# Minibinder designs against a bacterial DUF1788 domain-containing protein

Target, a bacterial DUF1788 domain-containing protein: MEFSERLDKIWDRISDQDFLANRGVANEVRYYVFDYEARDELIIRDKIKALKKQNNPDSDGFQIIEFDLYEMVISILEEKGYLDKCIKFEEQKGMEYLYTAVTKMLRLTNDDNLIVNRILRDTTENAVVFLTGVGKVFPFVRSHNVLNNLHQVLDSVPVVMFYPGTWNGQSLSLFGTITDGNYYRAFPLIV

Starting binder: MKKTDEELEEEIKKIIRSVFGEIDEDLYQELLDIAIKAAIKGPQLKFLKNMEKVIKRVKKKDEKLASKVSALQVLLTELFANN

Backbone model:
């Protein structure tokens, strides 16, 4: 299916009563991937903006809520007063040290994961959650880690990850070139 | 194999030229400065912020040019990840 056709089907897919009610498939899987070529990033951003503008929660019965993972990381680091320290860590000790430090600062491997907690705090009962900024946040936060932790605590609403790369149902390949780990607890958003 | 600073700089120049063909000299220097700083000195945290600022500024006047800046951001992110 062509990219433009996949884009045009997003609204009908997320407004479908079976999709919103999680009918017709295993009831534990409410996670979806919309993969796209990274060169189409600005088209995706414009489409998401248009979908959010089109969405009237009172009449539609759902609310699109977007979480840009990169902006969330920057916002949390700023709120905690860590952003300047992170800049210094990268300059003095390199990216690997910074990655480890950010993992600890954001508690990415813990039950009280700050990214996951922020998503839970700001998600409403009638949400359709869009996870974005996946390309921007690499390598500081790996999207499969966020999804794996989020699965543990958010199963009441549909979650759609917009992924600049390829997902074959098991493996994520960021930008089509970077092995990004395994993730198989989801469906393609558009078949 | 890890590239030298000079090899990275030349590869960055090649990537910018391959994405844009002809490009305004001031914009070229801005993008080159952002990319070289990220590749050689860090911090990559600022690289992404600076690239997003350029994309937003350029998009107001020229959507095709903004798409090229976005494509450059991806190619540079790939370069940095593979070094």
């Amino acid at each position: 299916m062509e990219f433009s056709e996949r884009l045009d089907k997003i609204w009908d897919r997320i407004s479908d009563q079976d999709f919103l009610a999680n009918r017709g498939v295993a009831n534990e899987v409410r996670y979806y991937v919309f993969d796209y070529e990274a060169r189409d990033e600005l088209i995706i951003r414009d489409k998401i903006k248009a979908l959010k503008k089109q969405n009237n929660p009172d009449s539609d019965g759902f609310q699109i809520i977007e979480f840009d993972l990169y902006e969330m990381v920057i916002s949390i680091l700023e709120e905690k007063g860590y952003l300047d320290k992170c800049i210094k860590f990268e300059e003095q000790k390199g990216m690997e040290y910074l990655y480890t430090a950010v993992t600890k600062m954001l508690r990415l491997t813990n039950d009280d994961n700050l990214i996951v907690n922020r998503i839970l705090r700001d998600t409403t009962e009638n949400a359709v959650v869009f996870l974005t900024g996946v390309g921007k946040v690499f390598p500081f936060v790996r999207s499969h880690n966020v999804l794996n932790n989020l699965h543990q605590v958010l199963d009441s609403v549909p979650v759609v990850m917009f992924y600049p790369g390829t997902w074959n149902g098991q493996s994520l390949s960021l930008f089509g070139t970077i092995t990004d780990g395994n993730y198989y607890r989801a469906f393609p958003l558009i078949v | 194999m890890k590239k030298t600073d000079e090899e990275l700089e030349e590869e960055i120049k090649k990537i910018i030229r391959s994405v844009f063909g002809e490009i305004d000299e001031d914009l070229y220097q801005e993008l080159l400065d952002i990319a070289i700083k990220a590749a050689i000195k860090g911090p990559q945290l600022k690289f992404l912020k600076n690239m997003e600022k350029v994309i937003k500024r350029v998009k107001k006047k020229d959507e095709k040019l903004a798409s090229k800046v976005s494509a450059l951001q991806v190619l540079l992110t790939e370069l940095f990840a593979n070094n």

Every structure here, and every gain, loss or neutral effect, is computed rather than measured.

## Design 1: E78A

Binding with E78A is predicted to hold. Binder Glu78, in helix 4, rests against target Phe175, and alanine keeps that contact, which suggests that the acidic group adds little. The starting binder remains the working design.

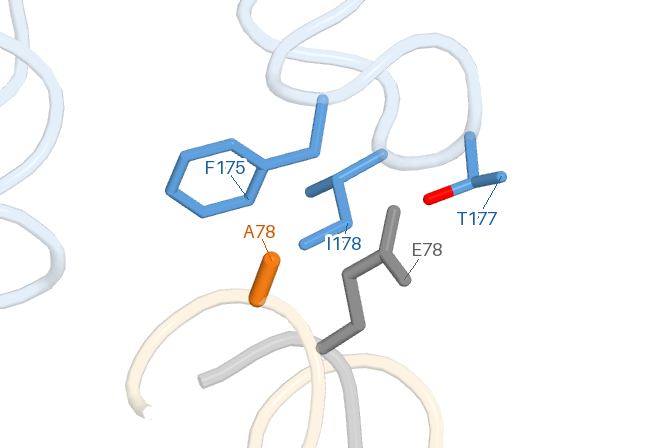
E78A beside target Phe175, Thr177 and Ile178, with the old side chain in gray, the new one in orange and target residues in blue. Throughout, dashed lines are the polar contacts of just the one model drawn; the description keeps to bonds found in a majority of the models.

## Design 2: K59M and E78A

Per the model, pairing K59M with E78A probably leaves recognition of the target intact. Binder position 59, in helix 3, makes no lasting contact as lysine or methionine, and Ala78 again meets target Phe175. Binder Gln44 picks up target Phe140 with no evident benefit. Neither change is kept.

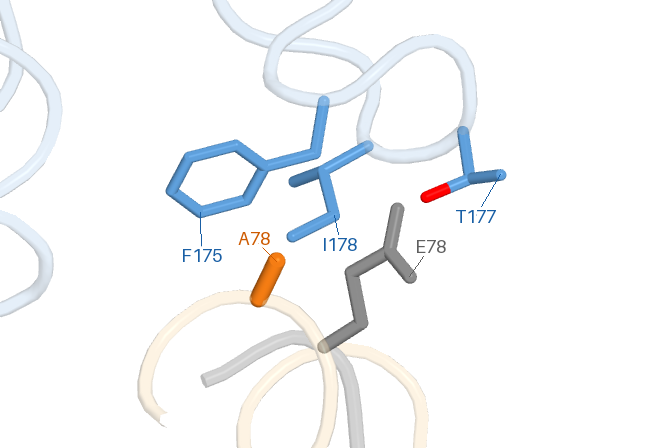
E78A with target Phe175, Thr177 and Ile178.

## Design 3: Q44R

With the working design as the baseline, Q44R greatly raises predicted affinity. This helix 3 position keeps its backbone hydrogen bond to target Glu90, while its packing shifts from target Met95 to Phe140. In helix 4, binder Ser70 and Thr77 gain contacts with target Arg45 and Phe138, respectively. The binder may sit better as a whole, though no single contact explains so large a gain. Q44R enters the working design.

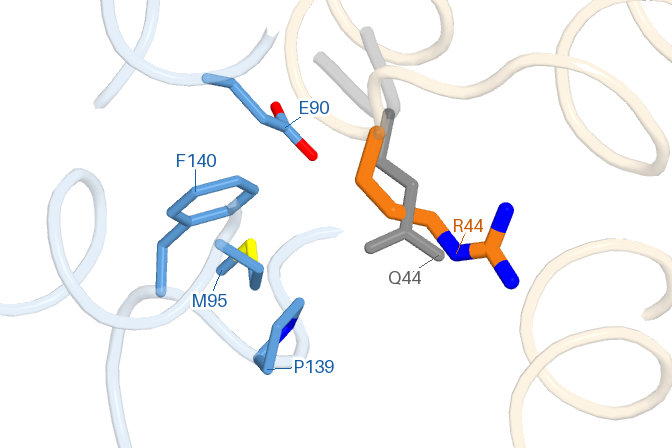
Q44R among target Glu90, Met95, Pro139 and Phe140.

## Design 4: V74I

In the V74I variant, the modelled bond with the target is weaker than in the working design. Binder Val74, in helix 4, fits against target Glu41 and Lys136. Isoleucine also reaches target Gly135, but binder Thr77 loses target Phe138. The extra methyl group may crowd a close fit and nudge the helix, and Val74 stays.

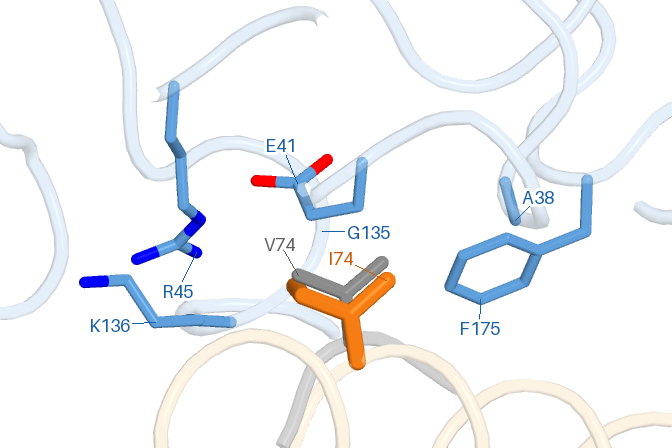
V74I near target Glu41, Gly135 and Lys136.

## Design 5: K64R

The K64R variant brings no predicted gain and no loss. Binder Lys64, in helix 4, only grazes target Lys49, whereas arginine lies against target Leu42 and forms a salt bridge with target Asp46. Meanwhile binder Ser70 loses target Arg45. These effects may cancel, or the salt bridge may be worth little in competition with water. The working design is unchanged.

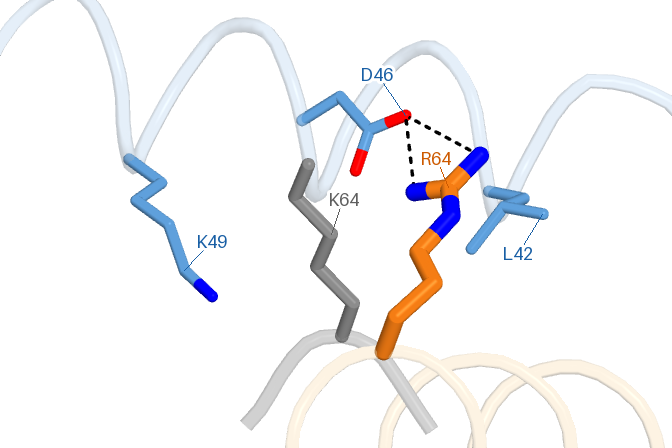
K64R with target Leu42, Asp46 and Lys49.

## Design 6: P43Y and Q73R

Binding with P43Y and Q73R is predicted to worsen sharply. In the loop before helix 3, tyrosine touches target Glu90 and Glu91 as proline did. In helix 4, binder Gln73 lay against target Tyr70 and Lys136; arginine gives up the tyrosine and puts a positive charge near the lysine.

Binder Lys46 gains a backbone hydrogen bond to target Glu90, but binder Leu45, Lys46 and Glu52 lose packing against target Leu83, Ile87 and Tyr70, respectively. Charge repulsion or the loss of proline's stiffness could be responsible. Both changes are dropped.

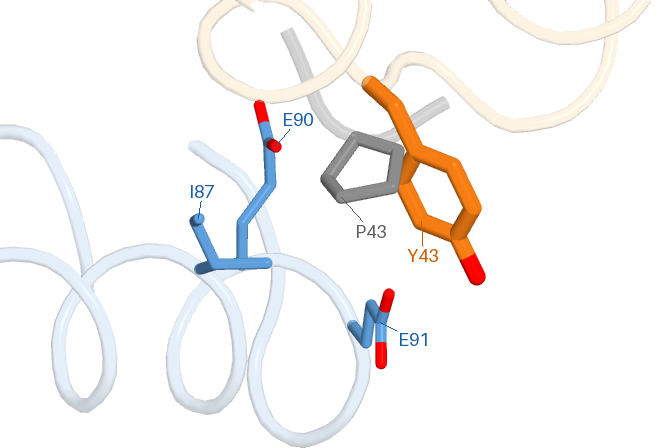
P43Y beside target Ile87, Glu90 and Glu91.

## Design 7: R44K and S70D

Per the model, R44K with S70D probably impairs recognition of the target. Binder Lys44 keeps the backbone bond to target Glu90 and touches target Met95, Pro139 and Phe140. In helix 4, binder Asp70 replaces serine's packing against target Arg45 with salt bridges to that residue and target Lys136.

However, binder Leu48, Glu52 and Thr77 lose their packing against target Phe140, Tyr70 and Phe138, respectively. The new charge pairs may not repay those aromatic contacts, though neither change can be blamed alone. Neither is kept.

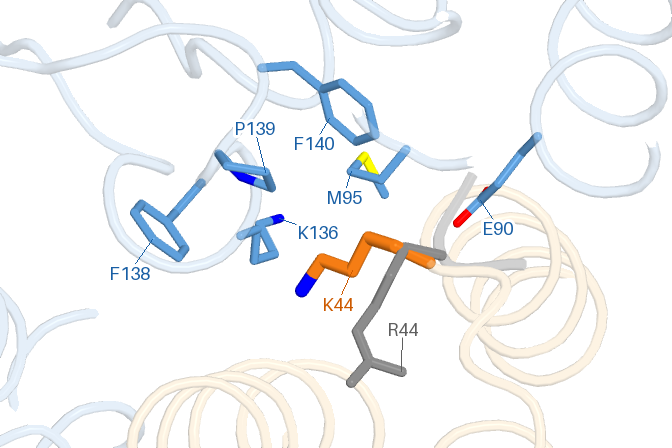
R44K among target Glu90, Met95, Pro139 and Phe140.

## Design 8: E78D

Against the working design, E78D greatly lowers predicted affinity. Binder Glu78 leaned on target Phe175, but with aspartate the binder cannot be placed reliably, leaving no contacts to compare. Since alanine was tolerated, shortening alone is an unlikely cause. Aspartate suits helices poorly and holds its charge near the backbone, and either could matter beside an aromatic ring. Glu78 stays.

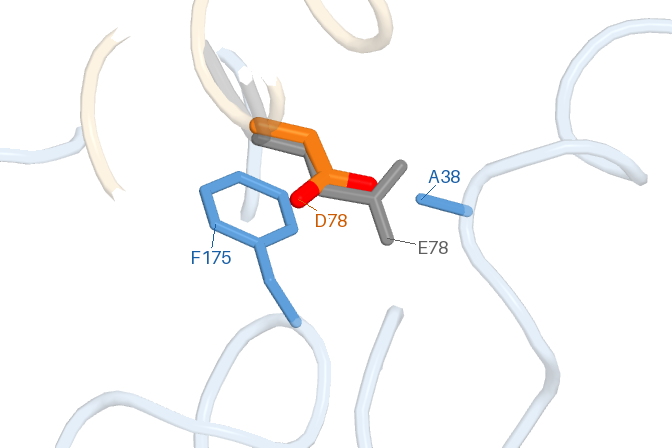
E78D with target Ala38 and Phe175.

## Design 9: L45I and K64R

The variant with L45I and K64R is a keeper, predicted to bind the target far better. Binder Ile45, in helix 3, retains leucine's backbone bond to target Glu90 and its hydrophobic contacts with target Cys86, Ile87, Leu98 and Phe140, though not Leu83. Binder Arg64 again reaches target Leu42 and Asp46, and binder Glu52 now lies near target Glu78 instead of Glu71.

K64R alone was neutral, so the gain points to L45I, by itself or together with Arg64. Isoleucine's branching may fit this hydrophobic patch better, although the contacts do not show how. Both changes are carried forward.

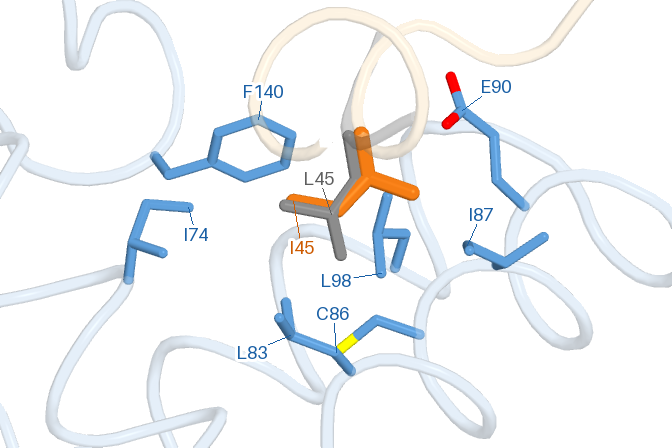
L45I among target Leu83, Cys86, Ile87, Glu90, Leu98 and Phe140.

## Design 10: S70D and N82F

Predicted binding with S70D and N82F worsens. Binder Ser70 hydrogen-bonds to target Lys136 in the working design, and aspartate instead forms salt bridges with target Arg45 and Lys136. Near the end of helix 4, binder Phe82 touches target Thr177 but cannot make asparagine's hydrogen bond to it. That lost bond, or the cost of stripping water from aspartate, could explain the decline. Both changes are discarded.

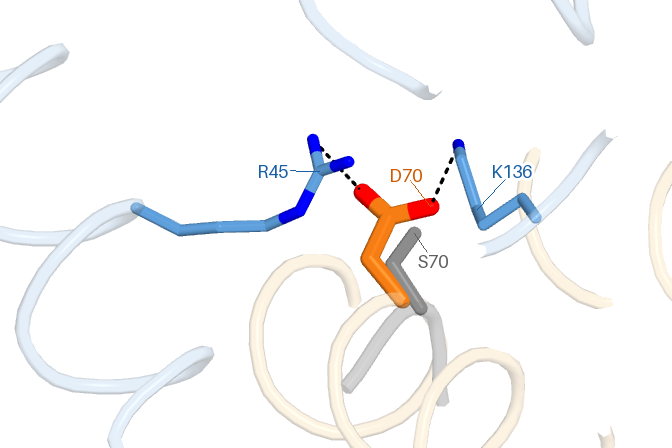
S70D beside target Arg45 and Lys136.

## Design 11: R44Q and A81R

Per the model, combining R44Q with A81R probably impairs recognition. Binder Gln44 keeps the backbone bond to target Glu90 and touches target Met95. In helix 4, binder Ala81 sat against target Phe138 and Phe175. Arginine hydrogen-bonds to the Phe138 backbone and reaches target Pro139 and Ile178, but leaves Phe175, while binder Thr77 loses Phe138. Its bulk may hurt, but the pair also reverses an earlier beneficial change, so the cause is unresolved. Neither is adopted.

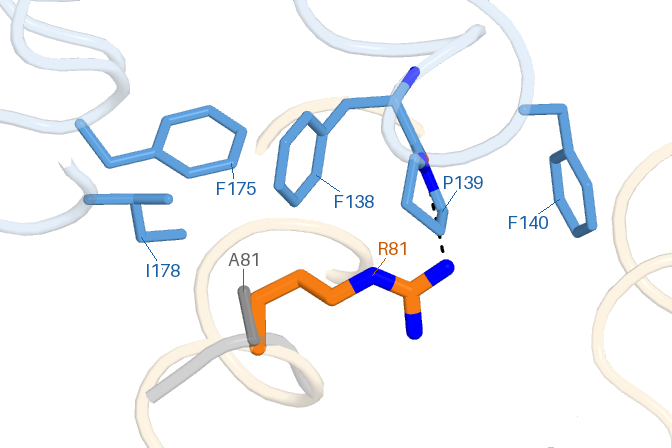
A81R near target Phe138, Pro139, Phe175 and Ile178.

## Design 12: N82Y

With the working design as the baseline, N82Y lowers computed affinity. Binder Tyr82 keeps a hydrogen bond to target Thr177 and adds one to the backbone of target Phe175, yet binder Ala81 loses target Phe138. Accommodating the ring may cost neighboring packing that is worth more than the new bond. Asn82 stays.

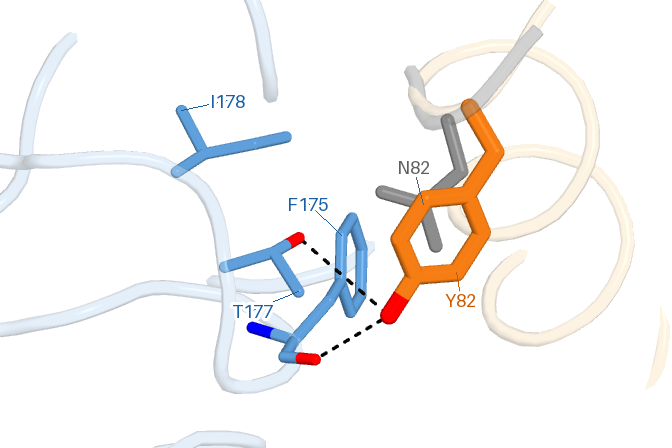
N82Y with target Phe175, Thr177 and Ile178.

## Design 13: I45G and V74Y

In the variant with I45G and V74Y, the predicted bond with the target is far weaker than in the working design, and no dependable binding arrangement emerges. Glycine removes the binder side chain that met target Cys86, Ile87, Leu98 and Phe140. Tyrosine puts a large ring where valine fitted against target Glu41, Gly135 and Lys136. Either could plausibly disrupt the interface, and both are dropped.

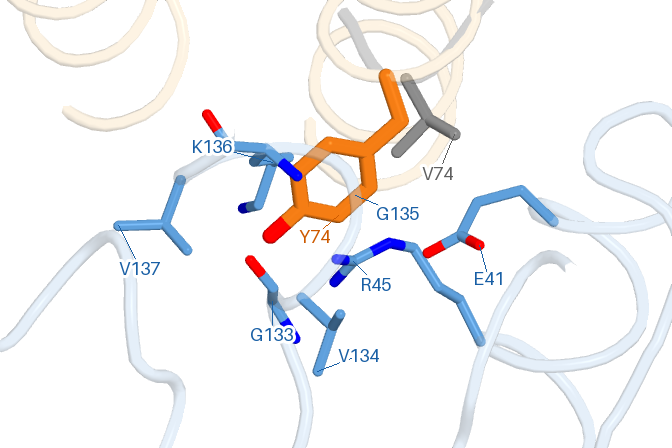
V74Y, laid onto the working design's pose, near target Glu41, Arg45, Gly135 and Lys136.

## Design 14: S67D

The S67D variant shows no computed gain and no loss. Binder Ser67, in helix 4, only brushes target Leu42 and Arg45. Aspartate forms a salt bridge with target Lys49 but also approaches target Asp46, so attraction and repulsion may balance. Elsewhere, binder Lys56 pairs with target Glu78 and binder Gln73 bonds to target Tyr70, while binder Glu52 loses its backbone bond to that tyrosine and its contact with target Ile74. Ser67 stays.

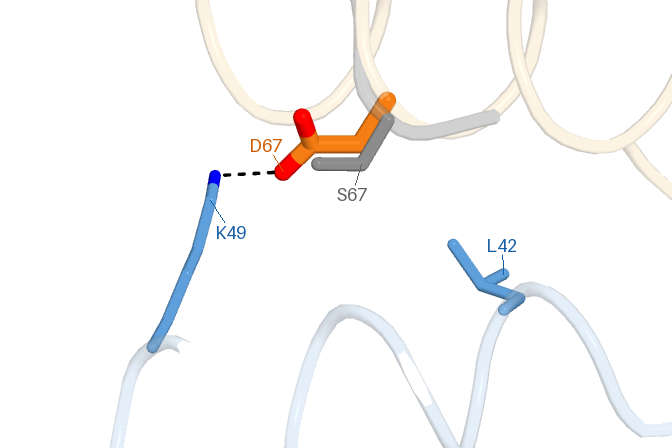
S67D beside target Leu42 and Lys49.

## Design 15: K46L and V74A

Binding with K46L and V74A is expected to worsen greatly. Binder Lys46, in helix 3, lay against target Ile87, which leucine hardly reaches. Binder Ala74 keeps target Glu41 but loses Gly135 and Lys136, and binder Leu75 comes away from target Ala38. Thinner packing along both helices probably outweighs a new hydrogen bond from binder Ser70 to target Arg45. Each change's share is unknown, and neither is kept.

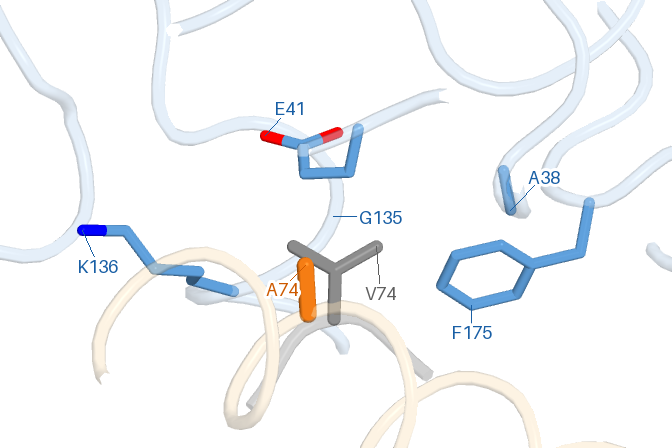
V74A near target Ala38, Glu41, Gly135 and Lys136.

## Design 16: R44N

Per the model, R44N probably leaves recognition intact. Binder Asn44 touches target Glu90 without the earlier backbone bond. Binder Pro43 moves from target Glu90 and Glu91 to Phe138, and binder Lys46 loses target Ile87. This end of the interface seems able to rearrange at little cost. The working design retains Arg44.

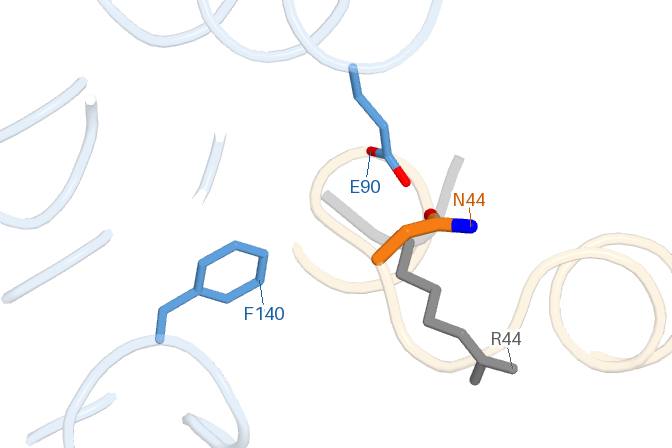
R44N with target Glu90 and Phe140.

## Design 17: E52Y

Relative to the working design, E52Y raises predicted affinity. Binder Glu52, in helix 3, lay against target Tyr70 and Ile74 with its charge close to target Glu78. Tyrosine keeps that packing and the backbone bond to Tyr70, removes the like-charge pairing and adds contact with target Glu71. A neutral ring probably suits this acid-edged hydrophobic surface better.

Binder Leu48 also gains target Ile74, while target Lys49 trades its salt bridge with binder Glu63 for a backbone hydrogen bond with that residue and a hydrogen bond with binder Ser67. E52Y joins the working design.

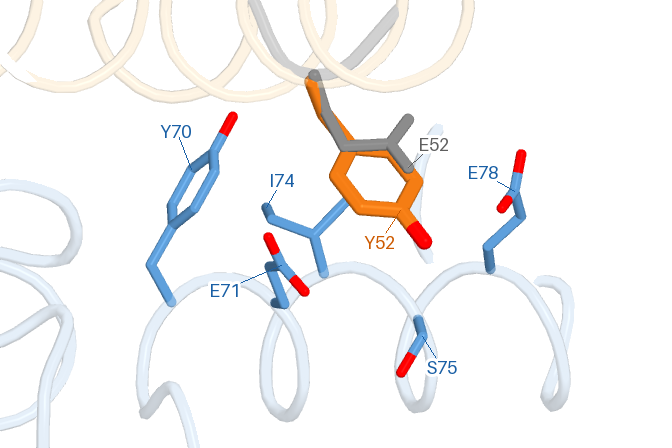
E52Y among target Tyr70, Glu71, Ile74 and Glu78.

## Design 18: R44M

In the R44M variant, the modelled bond with the target is about as strong as in the working design. Methionine reproduces arginine's current contacts: the backbone bond to target Glu90 and packing against target Met95 and Phe140. A positive charge therefore seems unnecessary here. Binder Glu63 regains its salt bridge with target Lys49, and binder Val74 touches target Lys136, whose backbone loses a bond from binder Gln73. Arg44 stays.

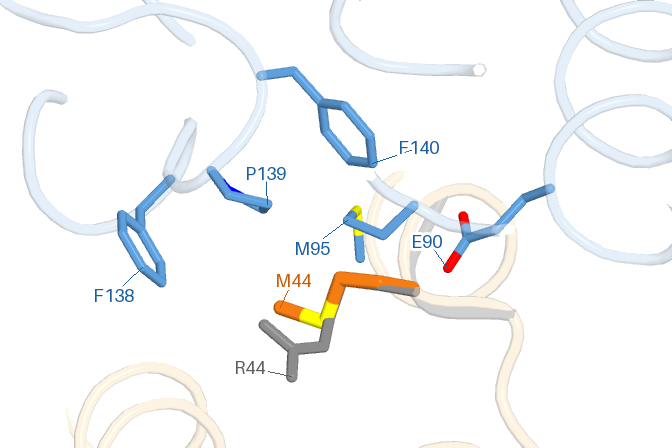
R44M near target Glu90, Met95 and Phe140.

## The resulting binder

Design 17 is the best overall. It carries Q44R, L45I, E52Y and K64R and is predicted to bind far better than the starting binder, in a confidently modelled complex.

Its sequence: MKKTDEELEEEIKKIIRSVFGEIDEDLYQELLDIAIKAAIKGPRIKFLKNMYKVIKRVKKKDERLASKVSALQVLLTELFANN

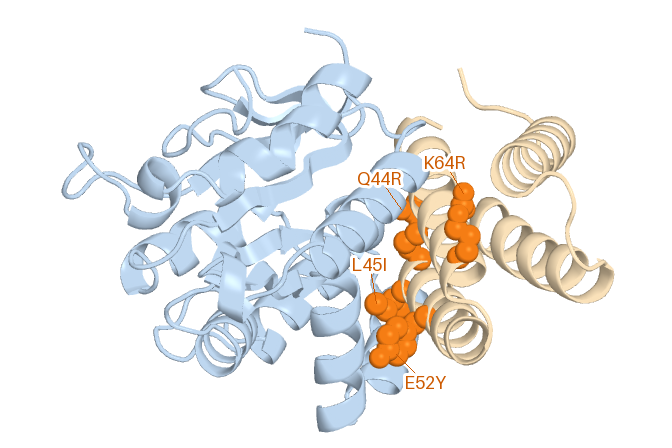
The whole final complex, with the target in pale blue, the binder in pale orange and side chains that differ from the start as orange spheres.

## What this target wants from a binder

On binder helix 3, the predictions favor hydrophobic packing: Ile45 in the patch around target Ile87, Leu98 and Phe140, and Leu48 and an uncharged, aromatic Tyr52 against target Tyr70 and Ile74. At binder position 44, beside target Glu90, arginine is preferred to glutamine, but asparagine and methionine do about as well as arginine in later designs.

On binder helix 4, they favor a close fit of modest side chains: Val74 against target Glu41 and Gly135, Thr77 and Ala81 against target Phe138 and Phe175, neutral Ser70 and Gln73 bonding to target Lys136, and Asn82 bonding to target Thr177. Binder Arg64 pairs with target Asp46, although single changes that add a salt bridge bring no predicted gain.

The predictions argue against binder Asp78, Ile74 and Tyr82, each unfavorable alone. With less certainty, because they come only in paired changes, they also disfavor Asp70, Arg73, Arg81, Gly45 and a much smaller or larger residue at position 74. Overall, they favor preserving the packing against the target's aromatic residues over adding polar contacts at its expense.